The target was a WbuC-family cupin fold metalloprotein from Gammaproteobacteria, or possibly one domain of it.

Target sequence: MRPHRHPHTFELLLPLRGRFVVLNFDDRGTVTHRAILGETCTVLEMAAGTWHAVLSLDTGGIIFEVKHGGYQPVAADDYAHWAPAEGEPGTTELMAWYAQAQVGDSTFCRLRR

The site was a largely hydrophobic face of its β-sheet. The starting binder, a 125-residue nanobody, covered it with framework side chains and ran CDR3 alongside one strand, pairing backbone to backbone.

Starting nanobody: QVQLQESGGGLVQAGGSLRLSCAASGRTSSIDLMGWFRKAPGKEREFVAAIDLEDDITYYADSVKGRFAFSRDNAKNTVYLQMNSLKPEDTAVYYCVAASLHRTPSGTRFTENYWGQGTQVTVSS

The two are predicted to dock like this:
């Protein structure tokens, strides 16, 4: 999934089954925080407007996402322009990059194809 | 639209029991999970428990495992949370939450959709 943000609500992430990498990014696409839910971290709360991506590390992973006001579609401007949309070329490489990316790593430049 | 109505809160002594109910009404066919969060003064909102409505698999926070148990009324779109061996630390407003399932390449997501108004549980020492 493309990195995205929710400018008007917090988001709480809670692994129900399996492990998940959660990455936060600044506006330039640099990783600012990395957490693995389902190992040493059992819940993560992100402030409104935080750029983030979530990757399931285990087959059959289930994550509970809580936001104020229920489900809202993500606006086009709230998807990261430097990453491929779901189904575009480069998404497999993006997901592999998520698994390995560390704080301080910059955006995935191969995604601009 | 889905409306959630909680009931069953109250005052109870430590070691006692309460049973919370959450009835869902409206367009409930889109609801795949129901659950409970709680909020105590001065503390962040805390996940308590959830039940997957398709397969009845339950999930509990570590702080309540073995003490709280889900059940549901097959006919009423209602879930129940039996709370046993209550402690003063369980004092909070308990909120029912309903969520829909979204499947993505990055995993299965239960996205929060609706919140109830809350029911107060107070456990005295």
């Amino acid at each position: 999934m493309r990195p995205h943000r929710h400018p008007h609500t917090f988001e709480l992430l809670l692994p129900l089954r399996g492990r998940f990498v959660v990455l936060n990014f600044d506006d330039r696409g640099t990783v600012t925080h990395r957490a693995i839910l389902g190992e040493t971290c059992t819940v993560l709360e992100m402030a409104a407007g935080t750029w983030h991506a979530v990757l399931s590390l285990d087959t059959g992973g289930i994550i509970f996402e809580v936001k104020h006001g229920g489900y809202q579609p993500v606006a086009a401007d709230d998807y990261a322009h430097w990453a491929p949309a779901e189904g575009e070329p480069g998404t497999t490489e993006l997901m592999a990059w998520y698994a390995q990316a560390q704080v301080g790593d910059s955006t995935f430049c191969r995604l601009r194809r | 639209q889905v409306q959630l109505q909680e009931s069953g809160g109250g005052l109870v002594q430590a070691g006692g029991s309460l049973r919370l109910s959450c009835a869902a009404s409206g367009r409930t066919s889109s609801i795949d999970l129901m659950g409970w969060f709680r909020k105590a003064p001065g503390k962040e909102r805390e996940f308590v428990a959830a039940i997957d409505l398709e397969d009845d698999i339950t999930y509990y926070a570590d702080s309540v495992k073995g003490r709280f148990a889900f059940s549901r009324d097959n006919a009423k779109n209602t879930v129940y949370l039996q709370m046993n061996s209550l402690k003063p630390e369980d004092t909070a407003v308990y909120y029912c939450v309903a969520a829909s399932l979204h499947r993505t390449p990055s995993g299965t997501r239960f996205t929060e959709n609706y919140w109830g108004q809350g029911t107060q549980v107070t456990v005295s020492s």

Numbering is sequential along each chain rather than by an antibody scheme. All structures and changes in binding came from prediction, not experiment. Each design was made from, and compared with, the best one so far, called the baseline.

Design 1 combined G107V and T111S in CDR3 and was computed to be strongly favorable. G107 had only grazed target S56 and G61, whereas valine packed against target F20 and V54, probably covering a greasy patch that glycine left bare. Position 111 stayed at the fringe of target E65 and K67. Neither edit was tested alone, and both entered the baseline.

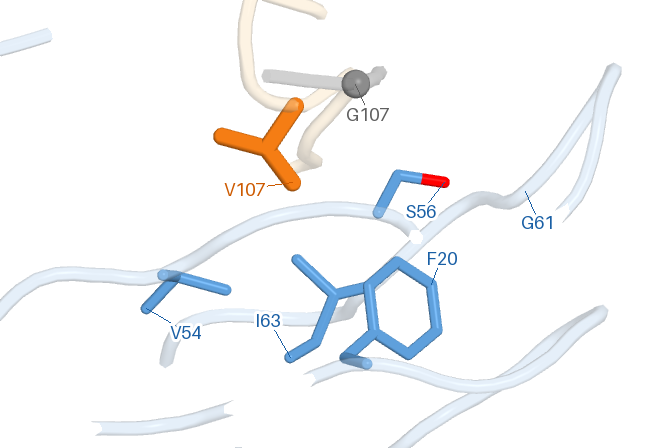
G107V near target F20, V54 and S56, with the old side chain gray, the new one orange and target residues blue. Here and below, any dashes link polar atoms that lie close in one sampled model; the discussion ignores those that don't recur across predictions.

Design 2, with P105Y, R109Y and F110Y, was computed to be unfavorable and was dropped. Y109 lost the arginine's salt bridge to target E65 and its contact with target M1, a plausible cost. Y105 gained a backbone hydrogen bond to target E86 but left M95, while Y110 kept the phenylalanine's contacts.

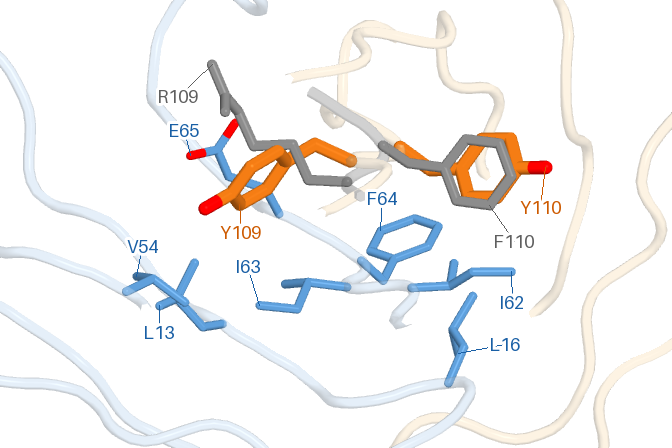
F110Y and R109Y beside target L16, I62, I63, F64 and E65.

Design 3 made R109Y alone, again with an unfavorable computed effect. Tyrosine still lay against target I63 and E65, but it could not pair with the glutamate's charge and did not reach target M1. In this setting, those losses apparently went uncompensated, and the baseline stood.

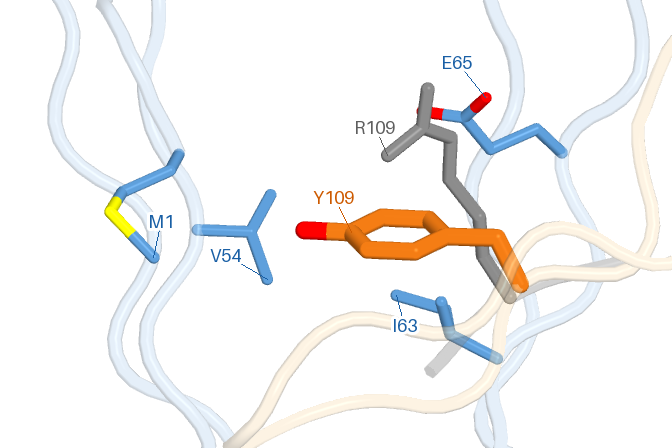
R109Y with target M1, I63 and E65.

In design 4, R109Y, F110Y and E112V together were computed to be favorable. The salt bridge was lost again and position 110 kept its partners. E112 had rested on target Y71, but V112 packed on target F64 and V66 and made a backbone hydrogen bond with E65. Valine suits a β-strand and probably extended the pairing while removing a charge near hydrophobic surface, though its effect was not separated from that of F110Y. All three edits were carried forward.

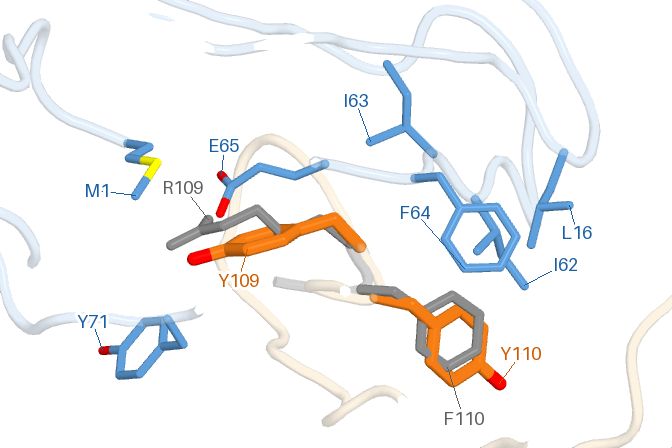
F110Y and R109Y among target L16, I62, I63, F64 and E65.

S106F and T108Y made design 5, computed to be about neutral and not kept. S106 had hydrogen-bonded to the backbone of target M1 and V54. Phenylalanine gave up those bonds for wider packing, including on target T91, L94 and Y98, so gain and loss may have cancelled. Position 108 still bonded to target I63 through its backbone alone.

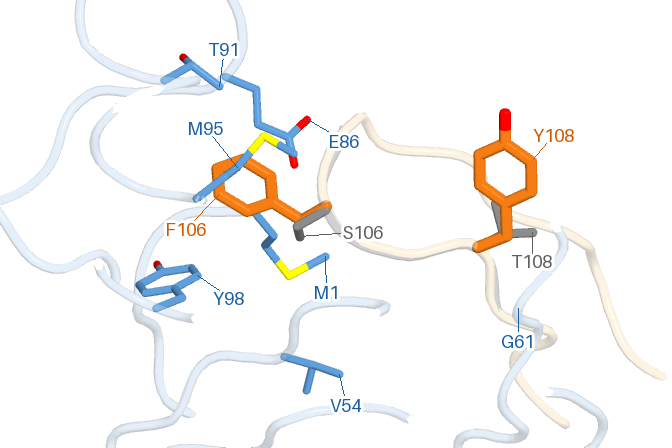
S106F and T108Y with target M1, V54, G61, T91, M95 and Y98.

P105Y by itself, design 6, was computed to be favorable. Proline had packed on target E86 and M95. Tyrosine lay across target E86, G87 and T91 and made a backbone hydrogen bond to E86. Its larger ring and its backbone NH, which proline lacks, could both have helped. It joined the baseline, showing that an edit from an unsuccessful combination can still be useful.

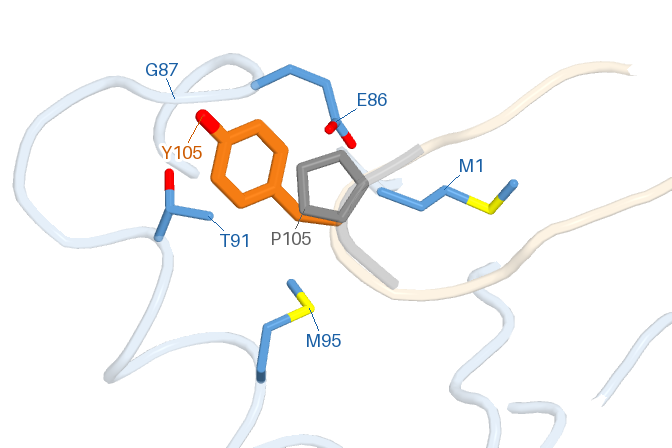
P105Y beside target E86, G87, T91 and M95.

Design 7 restored two starting residues through Y110F and S111T, and the computed result was unfavorable. The ring at 110 lost target L16, although phenylalanine had reached it in earlier designs. T111 hydrogen-bonded to target E65, but binder S106 lost its hold on target M1. A small rearrangement of the loop may have been responsible. Neither edit was kept.

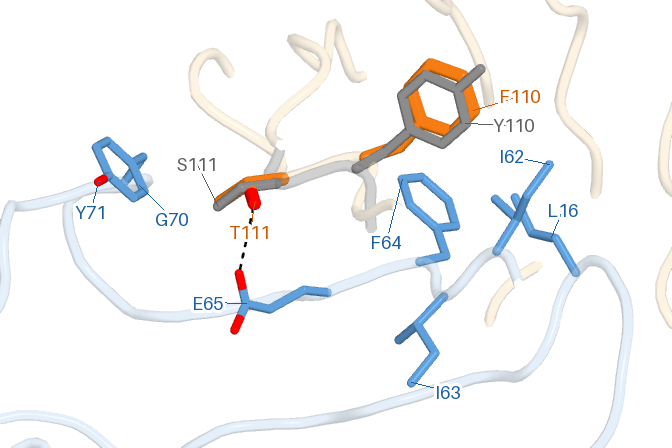
Y110F and S111T near target L16, F64, E65, G70 and Y71.

Design 8 carried Y59H in CDR2 with T108L and Y110Q, and was computed to be strongly unfavorable. No reliable placement emerged, so there were no new contacts to read. Both tyrosines had packed on target L16, and Y110 also on I62 and F64. Smaller, more polar replacements may have undermined this hydrophobic cluster.

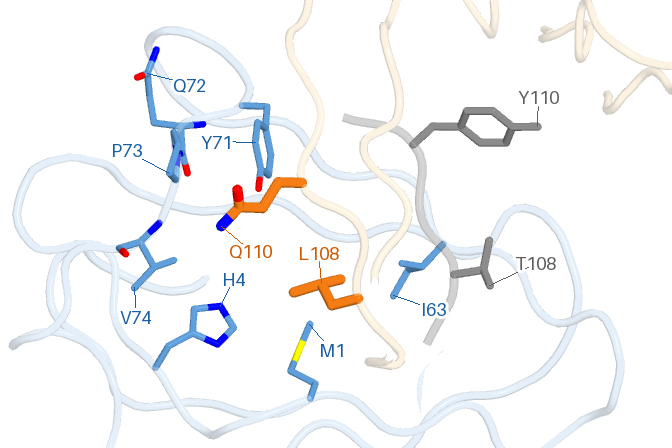
Y110Q and T108L laid onto the baseline's pose, with target M1, H4, I63 and Y71.

For design 9, S106T with V112L, the computed change was unfavorable. Threonine only brushed target L55, S56 and M95 and lost the serine's hydrogen bonds, perhaps because branching next to the backbone fitted poorly. L112 kept the valine's contacts with target F64, E65 and V66, making position 106 the likelier cause. The baseline was unchanged.

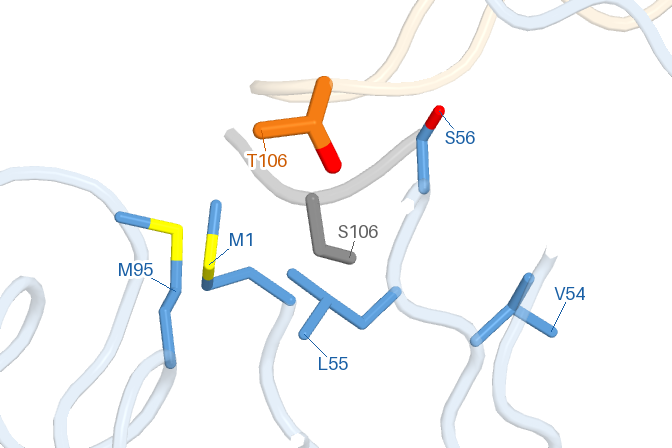
S106T with target M1, V54, L55, S56 and M95.

Design 10 made the CDR2 edit T58I, which was computed to be favorable and entered the baseline. Neither side chain touched the target consistently. Binder T104 and Y105 gained hydrogen bonds to the backbone of target M1, but the contacts did not explain how the edit brought this about.

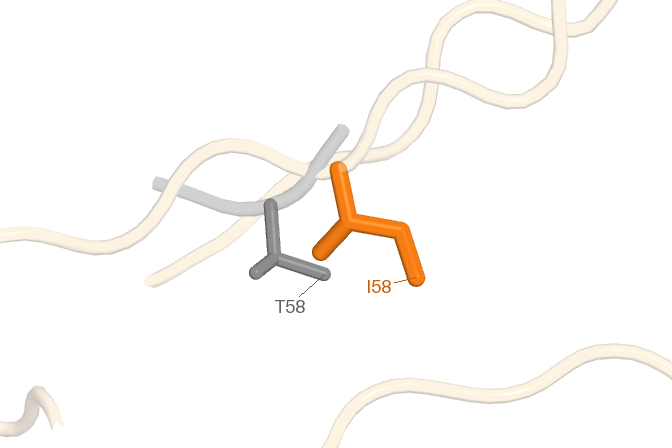
T58I, with no target residue close enough to be drawn.

V107T and V112K, in design 11, were computed to be highly unfavorable and were discarded. T107 left target M1, F20 and V54 for S56. K112 moved from target V66 to Y71 and lost the backbone bond with E65. The nanobody shifted, and its F47 came off target L16 and F64. Putting a hydroxyl and a charge at two hydrophobic contacts probably unseated it.

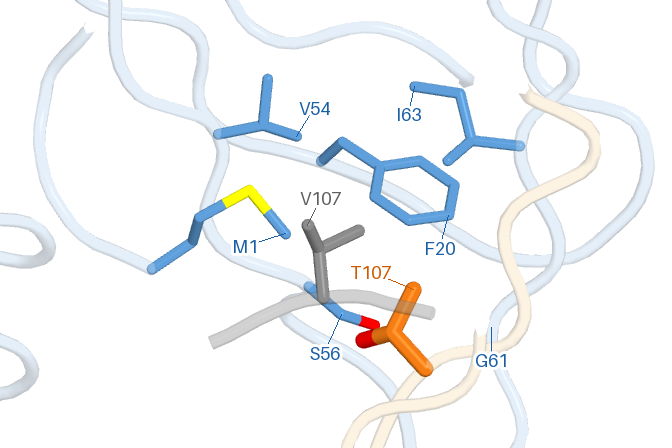
V107T near target M1, F20, V54 and S56.

Design 12, I57T in CDR2, made essentially no computed difference and was not adopted. Neither residue made lasting contact with the target. Elsewhere, binder Y59 gained contact with target R17, and binder S111 lost a hydrogen bond to target Y71.

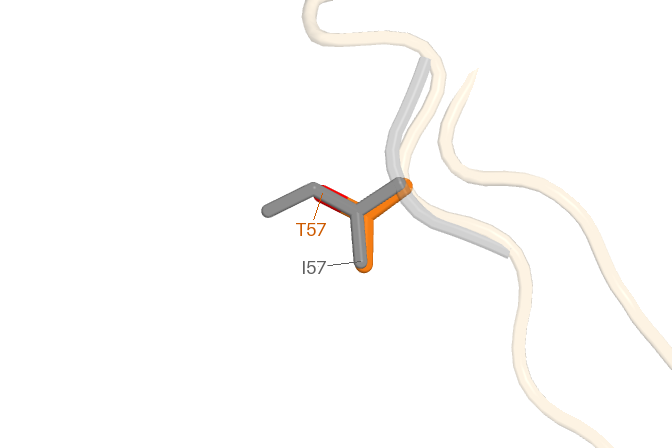
I57T, with no target residue within drawing range.

Design 13 brought together T104V, Y105F and Y110W, with a large unfavorable computed effect. In the baseline, T104 hydrogen-bonded to the backbone of target M1, and Y105 to that of M1, R2 and P84. Both replacements lacked a hydroxyl and lost these bonds, and F105 packed less widely. Since W110 kept the tyrosine's contacts, the missing polar bonds were the more plausible cause.

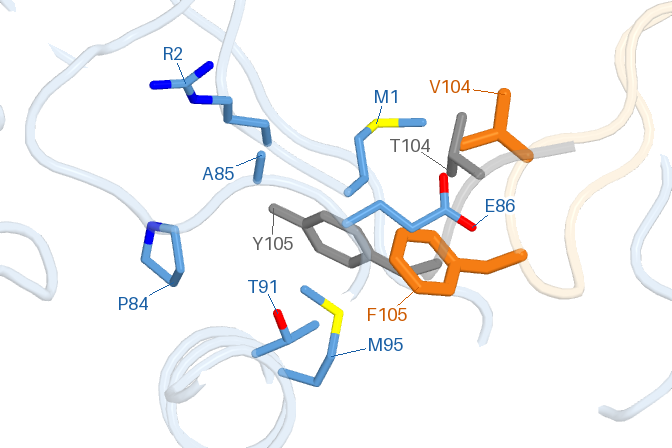
Y105F and T104V with target M1, R2, P84, E86 and T91.

Y110F and S111T returned on the newer baseline as design 14, and were computed to be strongly unfavorable. F110 again lost target L16, and T111 lost the serine's bond to the backbone of target Y71. Binder T104 and Y105 also lost hydrogen bonds, suggesting that the disturbance spread along CDR3. The baseline stood.

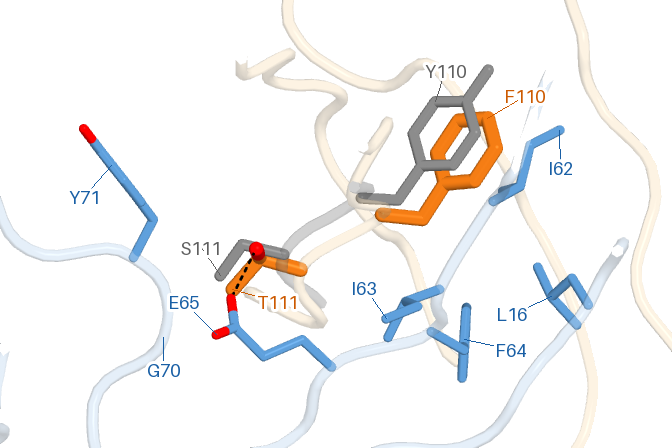
Y110F and S111T beside target L16, I62, F64, E65 and Y71.

Y105N, S106Y and V107P formed design 15, whose computed effect was very unfavorable. N105 made a hydrogen bond to target E86 but none of the tyrosine's packing. Y106 merely skimmed target S56, and P107 kept target F20 but lost M1 and V54. This stretch of the loop gave up most of its contacts, though no single edit could be blamed.

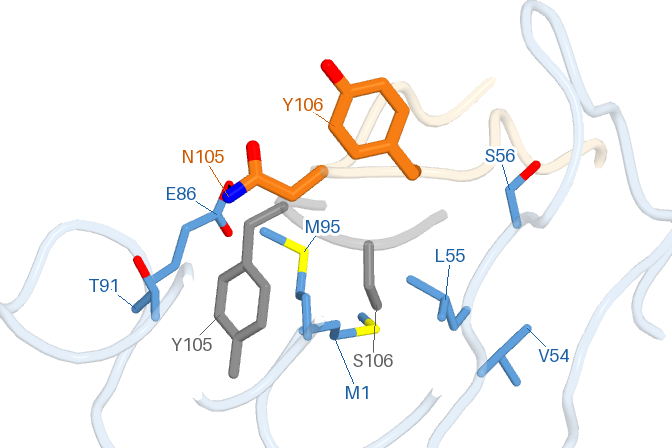
Y105N and S106Y near target M1, V54, S56, E86 and M95.

Design 16, with T104S, Y105N and Y110V, was computed to be unfavorable by a wide margin. S104 lost the hydrogen bond to target M1, and M1 was the only partner left to N105. V110 preserved the strand pairing and contact with target F64 but no longer reached L16 or I62. The smaller side chains probably left too much surface uncovered.

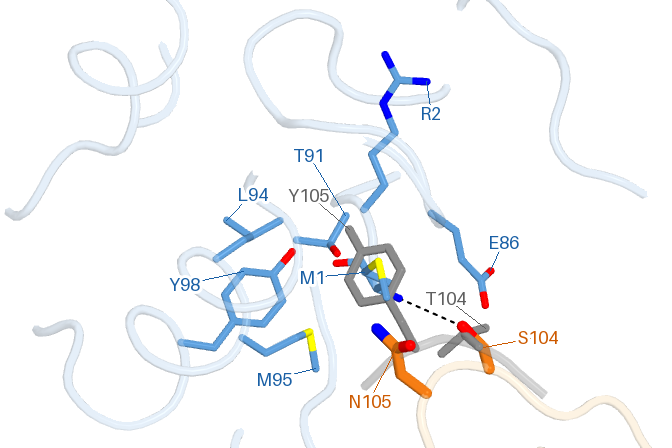
Y105N and T104S with target M1, R2, E86, T91 and M95.

In design 17, Y105G plus V112E was computed to be strongly unfavorable, and the nanobody could not be placed with confidence. Glycine removed the side chain that had linked the target's N-terminus to its helix, while glutamate put a charge where valine had packed on target V66. Either could have contributed.

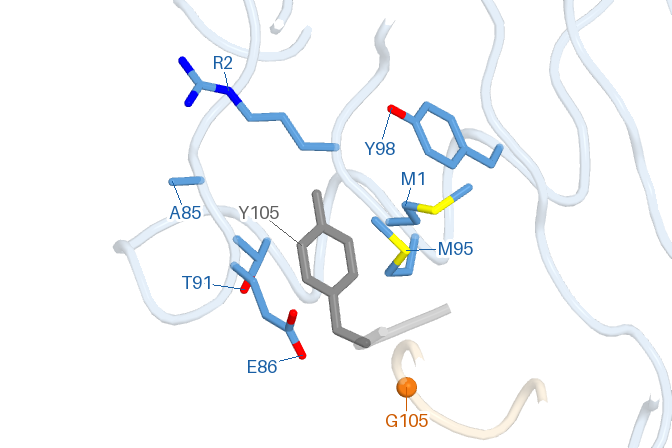
Y105G with target M1, R2, E86, T91 and M95.

The best overall was design 10, carrying T58I, P105Y, G107V, R109Y, F110Y, T111S and E112V. It had a confidently modelled interface and was computed to be far more favorable than the start.

Final nanobody: QVQLQESGGGLVQAGGSLRLSCAASGRTSSIDLMGWFRKAPGKEREFVAAIDLEDDIIYYADSVKGRFAFSRDNAKNTVYLQMNSLKPEDTAVYYCVAASLHRTYSVTYYSVNYWGQGTQVTVSS

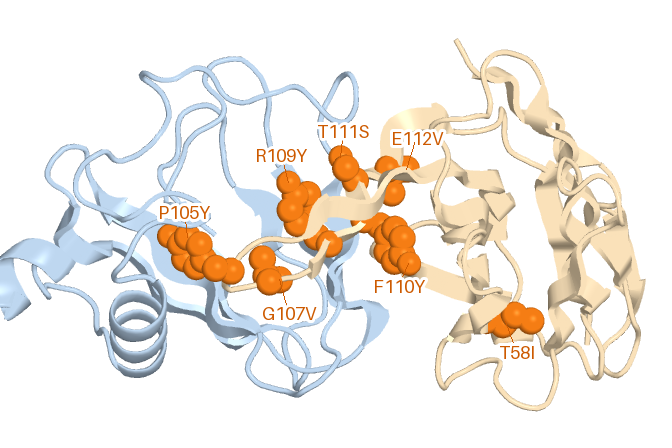
The final complex, with the target pale blue, the nanobody pale orange and side chains that differ from the start as orange spheres.

The predictions favored a CDR3 that paired with target I63 and E65 through binder positions 108, 110 and 112, while binder L33, F37, F47, Y59 and W115 covered the hydrophobic sheet around target L16, F64 and V66. Within CDR3, they favored valine at 107 against target F20 and V54, an aromatic ring at 110 over L16, I62 and F64, and valine at 112 beside V66. They also favored hydroxyl-bearing residues facing exposed target backbone: T104 and S106 at M1, Y105 at M1, R2 and P84, and S111 at Y71. Isoleucine at 58 helped without a direct contact.

The predictions argued against polar or charged residues at 107 and 112, small side chains at 105 and 110, threonine at 106, and giving up the salt bridge from 109 to target E65 without a compensating gain. Most of these preferences came from combined edits, so they were less certain than the single-edit results for P105Y, R109Y and T58I.